A surface that mixes charged side chains, small nonpolar patches and exposed backbone sets a binder a difficult chemical problem: covering nonpolar atoms releases water, but each polar group buried alongside them needs a new partner. The site considered here lay on a target identified only as a cytoplasmic protein, possibly a single domain of it, and the binder was a nanobody (VHH). All structures and outcomes were computed rather than measured.

Target sequence: MTRKIAVFAFNGEEMCFIHALMNTLDLKEKGYDVKLIIEGSATRLVKEAEDVKRPFTNLYTKAKDAGLIDCVCMACAAKMESLESAKQQLLPLCDEMFGHPSMSRYMDEGYEIVVF

Starting nanobody: QVQLQESGGGLVQAGGSLRLSCAASGTDSIIVSGGWYRQAPGKERELVASIDDDDTTSYADSVKGRFTISRDNAKNTVYLQMNSLKPEDTAVYYCAVVLRPRGGGRIQKPYWGQGTQVTVSS

Predicted starting complex, target first:
Amino acid sequence: MTRKIAVFAFNGEEMCFIHALMNTLDLKEKGYDVKLIIEGSATRLVKEAEDVKRPFTNLYTKAKDAGLIDCVCMACAAKMESLESAKQQLLPLCDEMFGHPSMSRYMDEGYEIVVF
Amino acid sequence: QVQLQESGGGLVQAGGSLRLSCAASGTDSIIVSGGWYRQAPGKERELVASIDDDDTTSYADSVKGRFTISRDNAKNTVYLQMNSLKPEDTAVYYCAVVLRPRGGGRIQKPYWGQGTQVTVSS
Repeated sequence: MTRKIAVFAFNGEEMCFIHALMNTLDLKEKGYDVKLIIEGSATRLVKEAEDVKRPFTNLYTKAKDAGLIDCVCMACAAKMESLESAKQQLLPLCDEMFGHPSMSRYMDEGYEIVVF
Repeated sequence: QVQLQESGGGLVQAGGSLRLSCAASGTDSIIVSGGWYRQAPGKERELVASIDDDDTTSYADSVKGRFTISRDNAKNTVYLQMNSLKPEDTAVYYCAVVLRPRGGGRIQKPYWGQGTQVTVSS
């Protein structure tokens, strides 16, 4: 049976985000059903990904183009001033739990949760 | 079940115009954002233009002043007017719309078109 992993990128430190992206891409390559959820201060990096020279941007673009970004937290993105960028990138947005993605929905769908 | 109807692509001479459209049907939803990416052979995918639910627009630098994005909420449709086309605009154009279901969940998920070829000959 295919293993199902939901990777929550919460921490806005660039090194943490890079590892969330690398693990998301690695899991996908190895045949996992993987979804990336961007929330917390990591949502700032959605807007910062517009700068193609940043170290994380290549990995971000690969994850985005592969359809792996399942949700950007709407409330967090608004607070971190990335909401307009997320909309303009045509990214999925979640506000189901007081403006945030619900971890329990992924658990109910059979996803194991990993947080960075 | 959401379906996207894309139209407006094709072959045009440099300096010409095309109008792409992307209509969402099969749902009672509203558009949160909509737009186009394009991908030319051997190139990375590029966000061309987008428009959100406040009618704020964004354009790639390479198309500013030549392309205009708009939407018609009554028809759940976004349009890309492409003027002064150049051979460099040749690509497959993929529309996408992010929809909020009126009768259901709070997840605003993108729906992608199948892609429309635009070819600009010199």

Residues were numbered sequentially along each chain, not by an antibody scheme. Each variant was compared with the parent sequence, the best design up to that point.

The variant p.Asp52Lys/p.Thr56Lys/p.Val98Asp/p.Gln108Trp was predicted to diminish binding. In the parent's CDR3, Val98 rested against target Leu90, and Gln108 paired backbone to backbone with target Leu93. In CDR2, Asp52 lay near the like charge of target Glu84, while Thr56 hardly reached the surface. The variant could not be placed reliably, but a carboxylate against a leucine was one plausible cost.

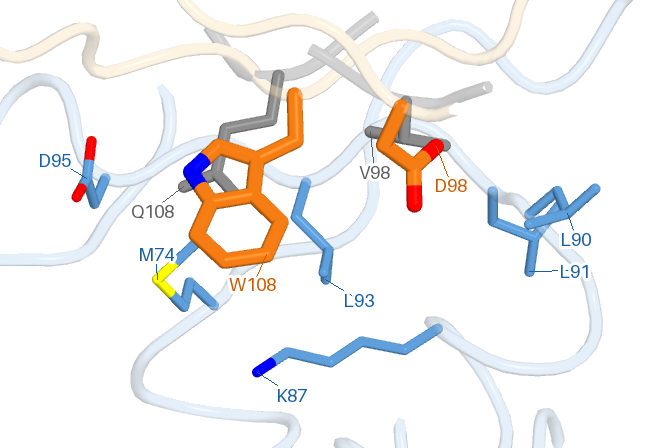
Binder p.Gln108Trp and p.Val98Asp, with old side chains in gray, new ones in orange, and target residues including Leu90 and Leu93 in blue. The close-ups each come from a single predicted structure, whose polar contacts are dashed; a bond that most other predictions lack is treated as absent in the text.

Next, p.Ser33Asp/p.Ser58Asn was computed to be unfavorable. Ser33 in CDR1 had hydrogen-bonded to the backbone of target Lys87, and Ser58 in CDR2 had touched target Gln88. Aspartate lacks serine's hydrogen-bond donor, which may have mattered, although no dependable model of the complex emerged.

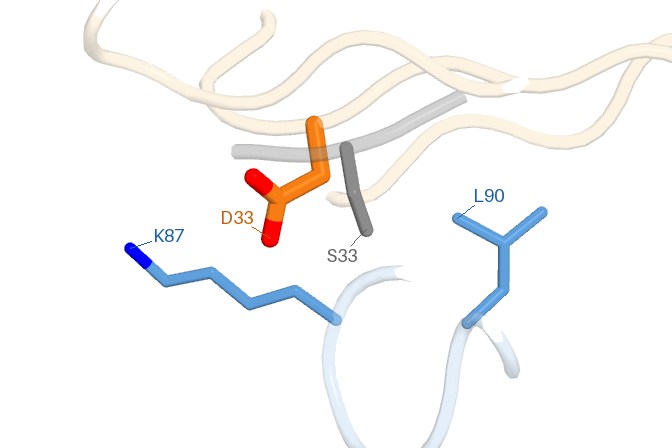
Binder p.Ser33Asp beside target Lys87 and Leu90.

The pair p.Gly34Ala/p.Pro110Gln was predicted to boost binding greatly. In CDR3, Gln110 kept proline's contact with target Pro92 and added a hydrogen bond to the backbone of target Leu90, whereas CDR1 residue 34 only grazed that leucine before and after. Binder Val98 and Gln108 also gained packing against target Pro92, and Gln108 gained a hydrogen bond to the backbone of target Leu93, while CDR1 lost contacts with target Lys87. The new amide seemed the likelier cause, though it was not tested alone. This variant became the parent sequence.

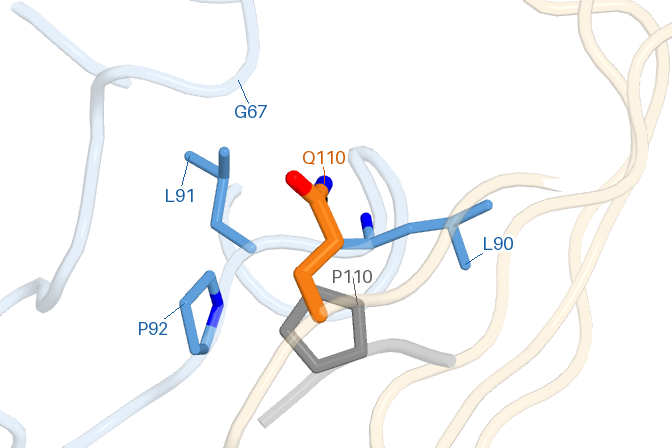
Binder p.Pro110Gln with target Leu90, Leu91 and Pro92.

For p.Ala34Gly/p.Ser58Asn, the computed effect was favorable. Local contacts did not explain it: the restored glycine still grazed target Leu90, and asparagine lay against target Gln88 as serine had. Elsewhere, framework Tyr37 gained packing and a hydrogen bond with target Lys64, and binder Ala96 met target Leu90, suggesting a small shift in how the nanobody sat. Both replacements were carried forward.

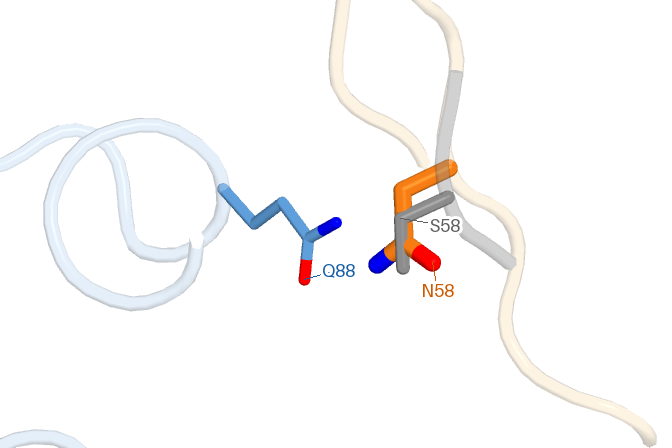
Binder p.Ser58Asn next to target Gln88.

Predicted binding diminished sharply with p.Asn58Ser/p.Arg106Ser/p.Lys109Arg/p.Gln110Phe. Binder Phe110 covered target Leu90 and Pro92 but could not supply glutamine's hydrogen bond. Also in CDR3, residue 106 exchanged a salt bridge to target Asp95 for a hydrogen bond, and Arg109 paired with target Asp70 while lying near the positive target residues Lys35 and Arg105. Framework contacts with target Lys64 and Asp65 disappeared. No single replacement could be blamed, and none was kept.

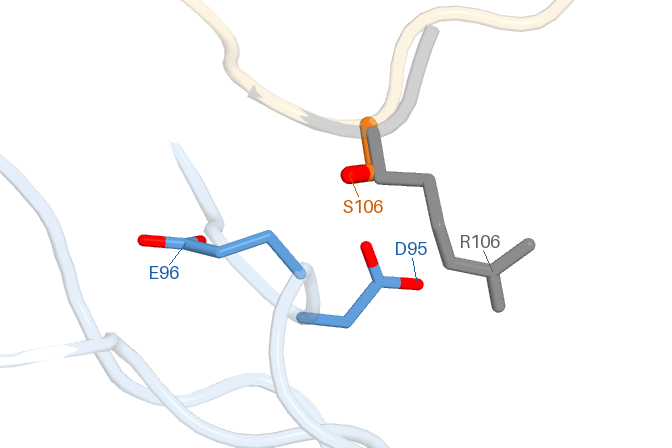
Binder p.Arg106Ser with target Asp95 and Glu96.

The variant p.Asp54Glu/p.Arg106Ser left predicted binding essentially unchanged and was not adopted. Neither acid at CDR2 position 54 made a lasting contact. Binder Ser106 hydrogen-bonded to target Asp95 in place of arginine's salt bridge, which suggested that the ion pair was dispensable, as solvent-exposed ones often are.

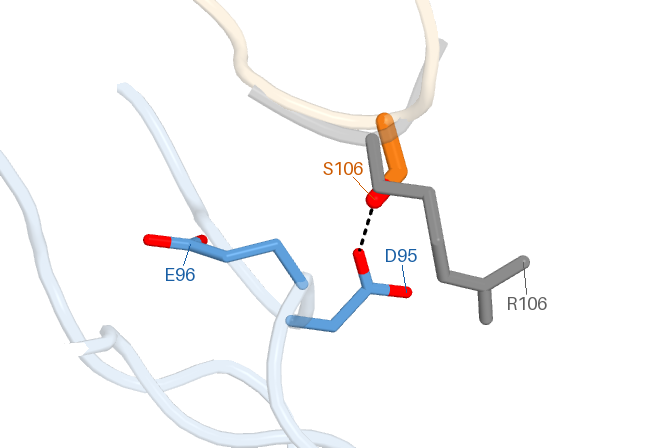
Target Asp95 and Glu96 beside binder p.Arg106Ser.

The combination p.Ser50Thr/p.Arg106Ser was computed to be unfavorable. Ser50 in CDR2 had hydrogen-bonded to the backbone of target Gln88 and touched both that residue and target Leu90. Threonine kept only the leucine contact, and the framework let go of target Lys64 and Asp65. Because binder Ser106 had just been tolerated and still bonded to target Asp95, threonine's extra methyl group was the likelier problem.

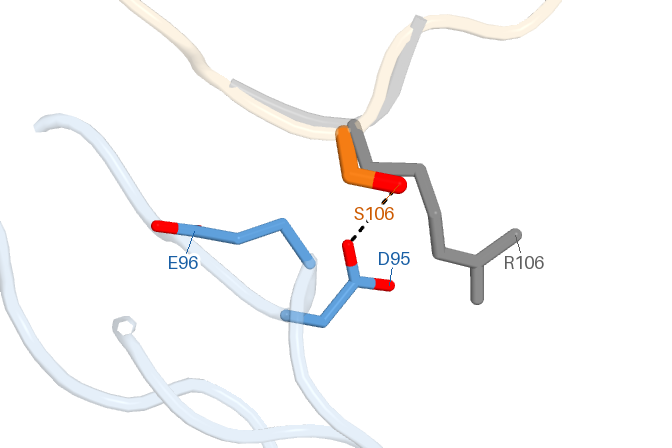
Binder p.Arg106Ser near target Asp95 and Glu96.

Together, p.Asn58Ser/p.Arg100Thr/p.Lys109Arg/p.Gln110Phe were predicted to diminish binding. CDR3 residue 100 had no stable partner in either form, and binder Arg109 lay near the like charges of target Lys35 and Arg105. Binder Phe110 gave up the hydrogen bond to target Leu90, while binder Tyr37 lost its bonds to target Lys64 and the backbone of target Gln89. New backbone pairing along CDR3 apparently did not compensate.

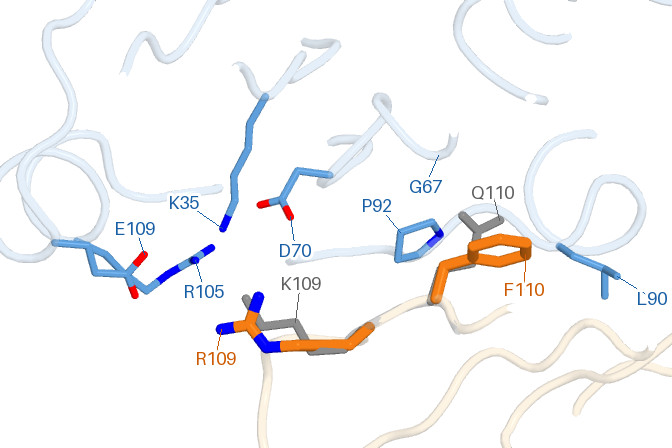
Binder p.Gln110Phe and p.Lys109Arg among target Lys35, Asp70, Leu90, Pro92 and Arg105.

The set p.Thr56Lys/p.Val98Phe/p.Arg106His/p.Gln108Val was computed to be strongly unfavorable, and its bound position was uncertain. In the parent sequence, Val98 fitted against target Leu90 and Pro92, where phenylalanine may have been too large. Valine at binder position 108 also lacked the amide that had bonded to the backbone of target Leu93. Both explanations rested on the old contacts alone.

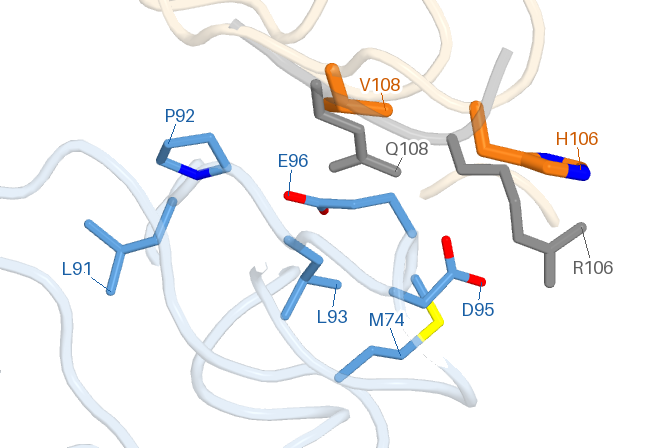
Binder p.Gln108Val and p.Arg106His, superimposed on the parent's pose, near target Pro92, Leu93, Asp95 and Glu96.

With p.Ser33Asn/p.Arg106Ser, predicted binding stayed about level, so the parent sequence stood. Binder residue 33 only brushed target Lys87 and Leu90, whether serine or asparagine. Binder Ser106 again traded the salt bridge with target Asp95 for a hydrogen bond.

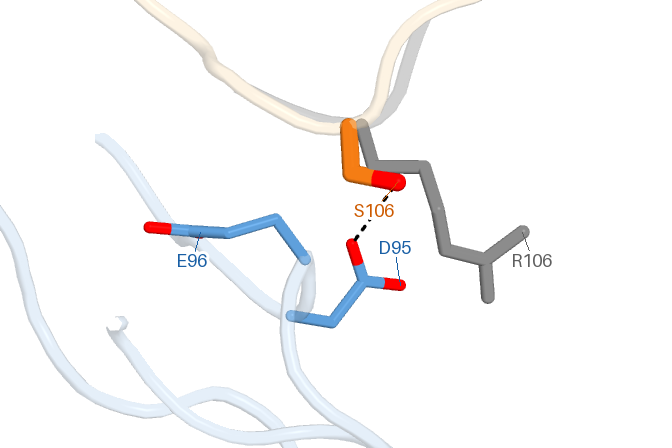
Binder p.Arg106Ser alongside target Asp95 and Glu96.

The pair p.Asn58Ser/p.Gln110Phe was predicted to diminish binding. Binder Ser58 still touched target Gln88, but binder Phe110 offered only packing where glutamine had hydrogen-bonded, and the framework contacts with target Lys64 and Asp65 were lost. These two replacements were thus enough to incur a penalty without their earlier companions, though their separate shares remained unknown.

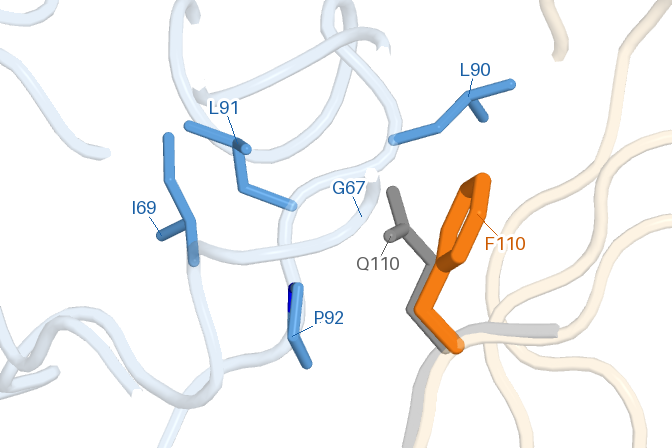
Binder p.Gln110Phe with target Ile69, Leu90, Leu91 and Pro92.

The variant p.Ser33Asn/p.Arg100Ala/p.Gly104Asp/p.Arg106Ser was predicted to boost binding and became the parent sequence. The backbones of binder Ser106 and Gln108 now paired with those of target Asp95 and Leu93. Since the replacements at 33 and 106 had been neutral together, the gain pointed to CDR3 Ala100, Asp104 or both, although neither made a steady target contact. They may have acted indirectly, by reshaping the loop or reducing its positive charge.

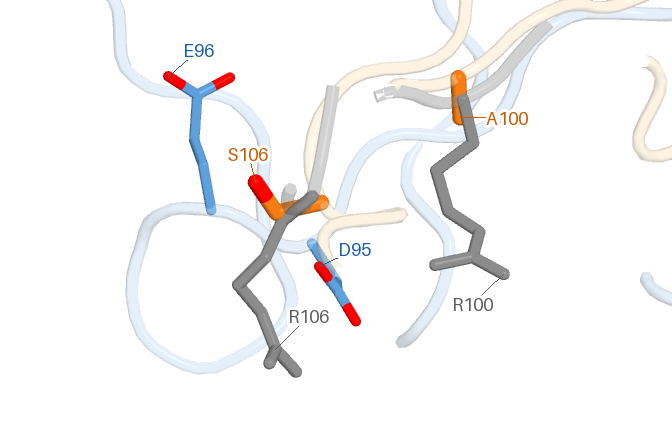
Binder p.Arg106Ser and p.Arg100Ala, shown with target Asp95 and Glu96.

Computed binding diminished greatly with p.Gln108Trp/p.Gln110Tyr. The two binder glutamines had lain against target Pro92 while hydrogen-bonding to the backbone of target Leu93 and Leu90, respectively. No trustworthy pose was obtained for the variant, but bulky, rigid rings were probably unable to reproduce the geometry of those flexible amides.

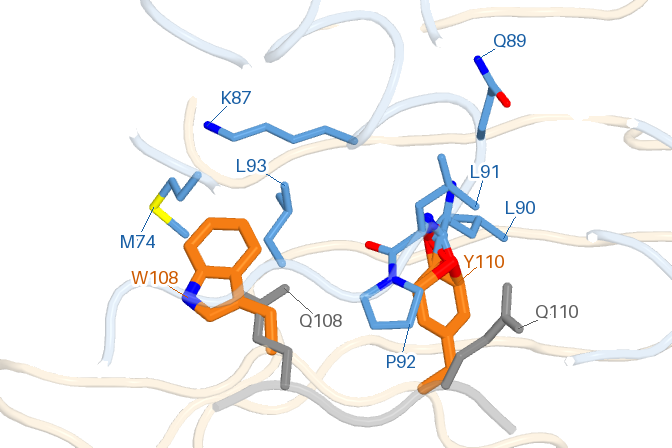
Binder p.Gln108Trp and p.Gln110Tyr around target Leu90, Leu91, Pro92 and Leu93.

Introducing p.Gly105Asn/p.Ser106Arg was computed to be roughly neutral, and neither replacement was kept. CDR3 residue 105 exchanged a glancing contact with target Asp95 for one with target Met74. Binder Arg106 preserved the backbone pairing with target Asp95, an interaction that requires no particular side chain.

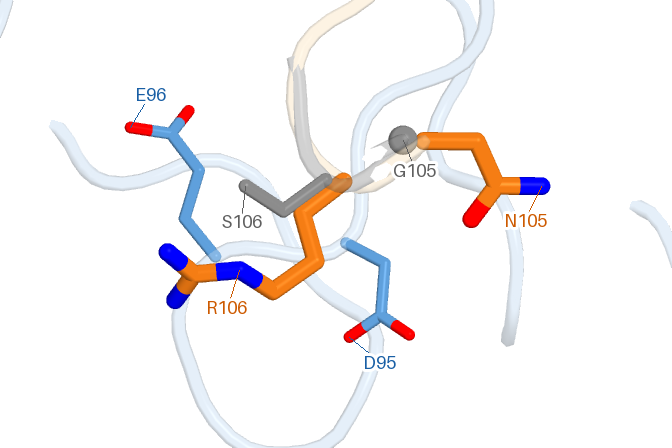
Binder p.Ser106Arg and p.Gly105Asn near target Asp95 and Glu96.

The computed effect of p.Asn58Ile/p.Ala96Thr/p.Ser106Phe/p.Ile107Thr was unfavorable. Binder Ile58 and Thr96 retained the contacts with target Gln88 and Leu90, but binder Phe106 kept only its backbone bond. In CDR3, Thr107 gained a hydrogen bond to target Glu96 while losing isoleucine's packing against target Arg105, and binder Tyr37 parted from target Lys64. The lost contacts plausibly outweighed the new bond.

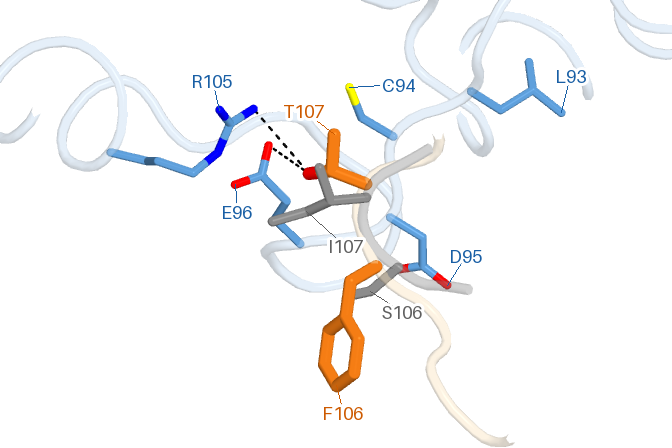
Binder p.Ser106Phe and p.Ile107Thr with target Asp95, Glu96 and Arg105.

The variant p.Gly105Tyr/p.Gln110Asn made little difference to predicted binding and was set aside. Binder Tyr105 merely skimmed target Met74 and Leu93. Binder Asn110 kept both the hydrogen bond to target Leu90 and the contact with target Pro92, although binder Val98 lost touch with that proline. A shorter amide therefore appeared adequate.

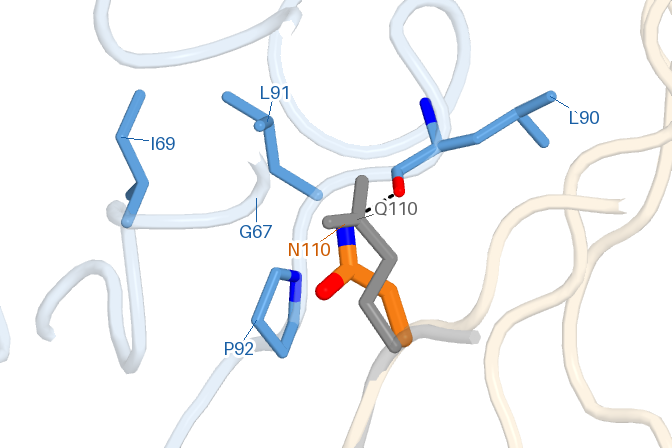
Binder p.Gln110Asn beside target Leu90, Leu91 and Pro92.

The pair p.Ser106Gln/p.Ile107Leu was predicted to diminish binding. Binder Gln106 kept its backbone bond to target Asp95 but no longer touched target Glu96, while binder Leu107 met target Glu96 and Arg105 as isoleucine had. The contacts explained little. Since arginine at 106 had lost the same contact without a penalty, a preference for isoleucine's β-branched shape at 107 was a reasonable guess.

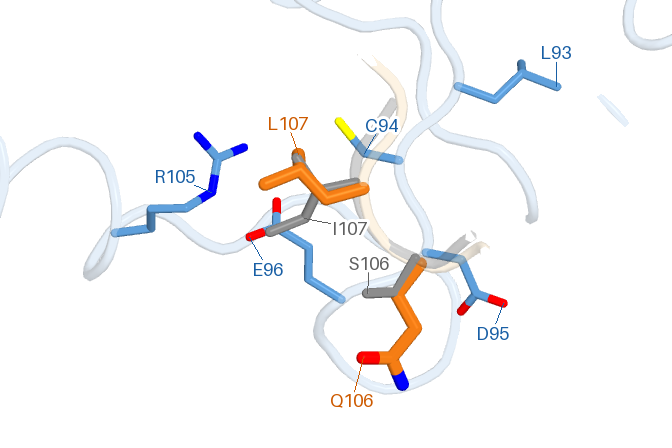
Binder p.Ser106Gln and p.Ile107Leu among target Cys94, Asp95, Glu96 and Arg105.

The best design overall differed from the start by p.Ser33Asn/p.Ser58Asn/p.Arg100Ala/p.Gly104Asp/p.Arg106Ser/p.Pro110Gln. These replacements together were predicted to boost binding greatly, and the interface was modelled with confidence.

Final nanobody: QVQLQESGGGLVQAGGSLRLSCAASGTDSIIVNGGWYRQAPGKERELVASIDDDDTTNYADSVKGRFTISRDNAKNTVYLQMNSLKPEDTAVYYCAVVLAPRGDGSIQKQYWGQGTQVTVSS

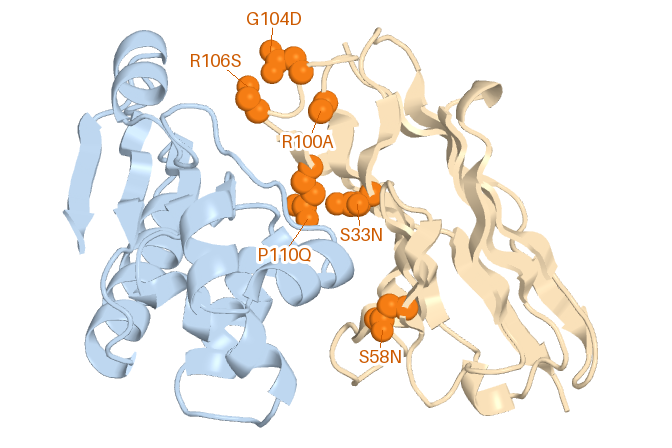
The whole final complex, with the target in pale blue, the binder in pale orange, and side chains that differ from the start as orange spheres.

The predictions favored a binder that satisfied the target's exposed backbone between Gln88 and Asp95 while covering target Leu90 and Pro92. In CDR3, this meant glutamine at 108 and an amide, glutamine or asparagine, at 110, with compact nonpolar side chains at 96 and 98 and isoleucine at 107. Binder position 106 bonded through its backbone and accepted serine or arginine. Outside that loop, the favored arrangement had a small hydroxyl side chain, serine, at 50, asparagine at 58, and framework Tyr37 linking target Lys64 to the backbone of target Gln89. Framework Glu44 added a salt bridge to target Lys53, and framework Arg45 lay against target Asp65.

The predictions disfavored variants with aromatic rings in place of the binder's amides at 108 and 110, charge or bulk at 98, or threonine at 50, although each was tested only alongside other replacements. Every variant modelled as losing the contact between binder Tyr37 and target Lys64 was also computed to be unfavorable, despite gaining a salt bridge between binder Asp53 and target Lys87. On this surface, the models preferred well-placed hydrogen bonds and close packing to larger side chains or additional ion pairs.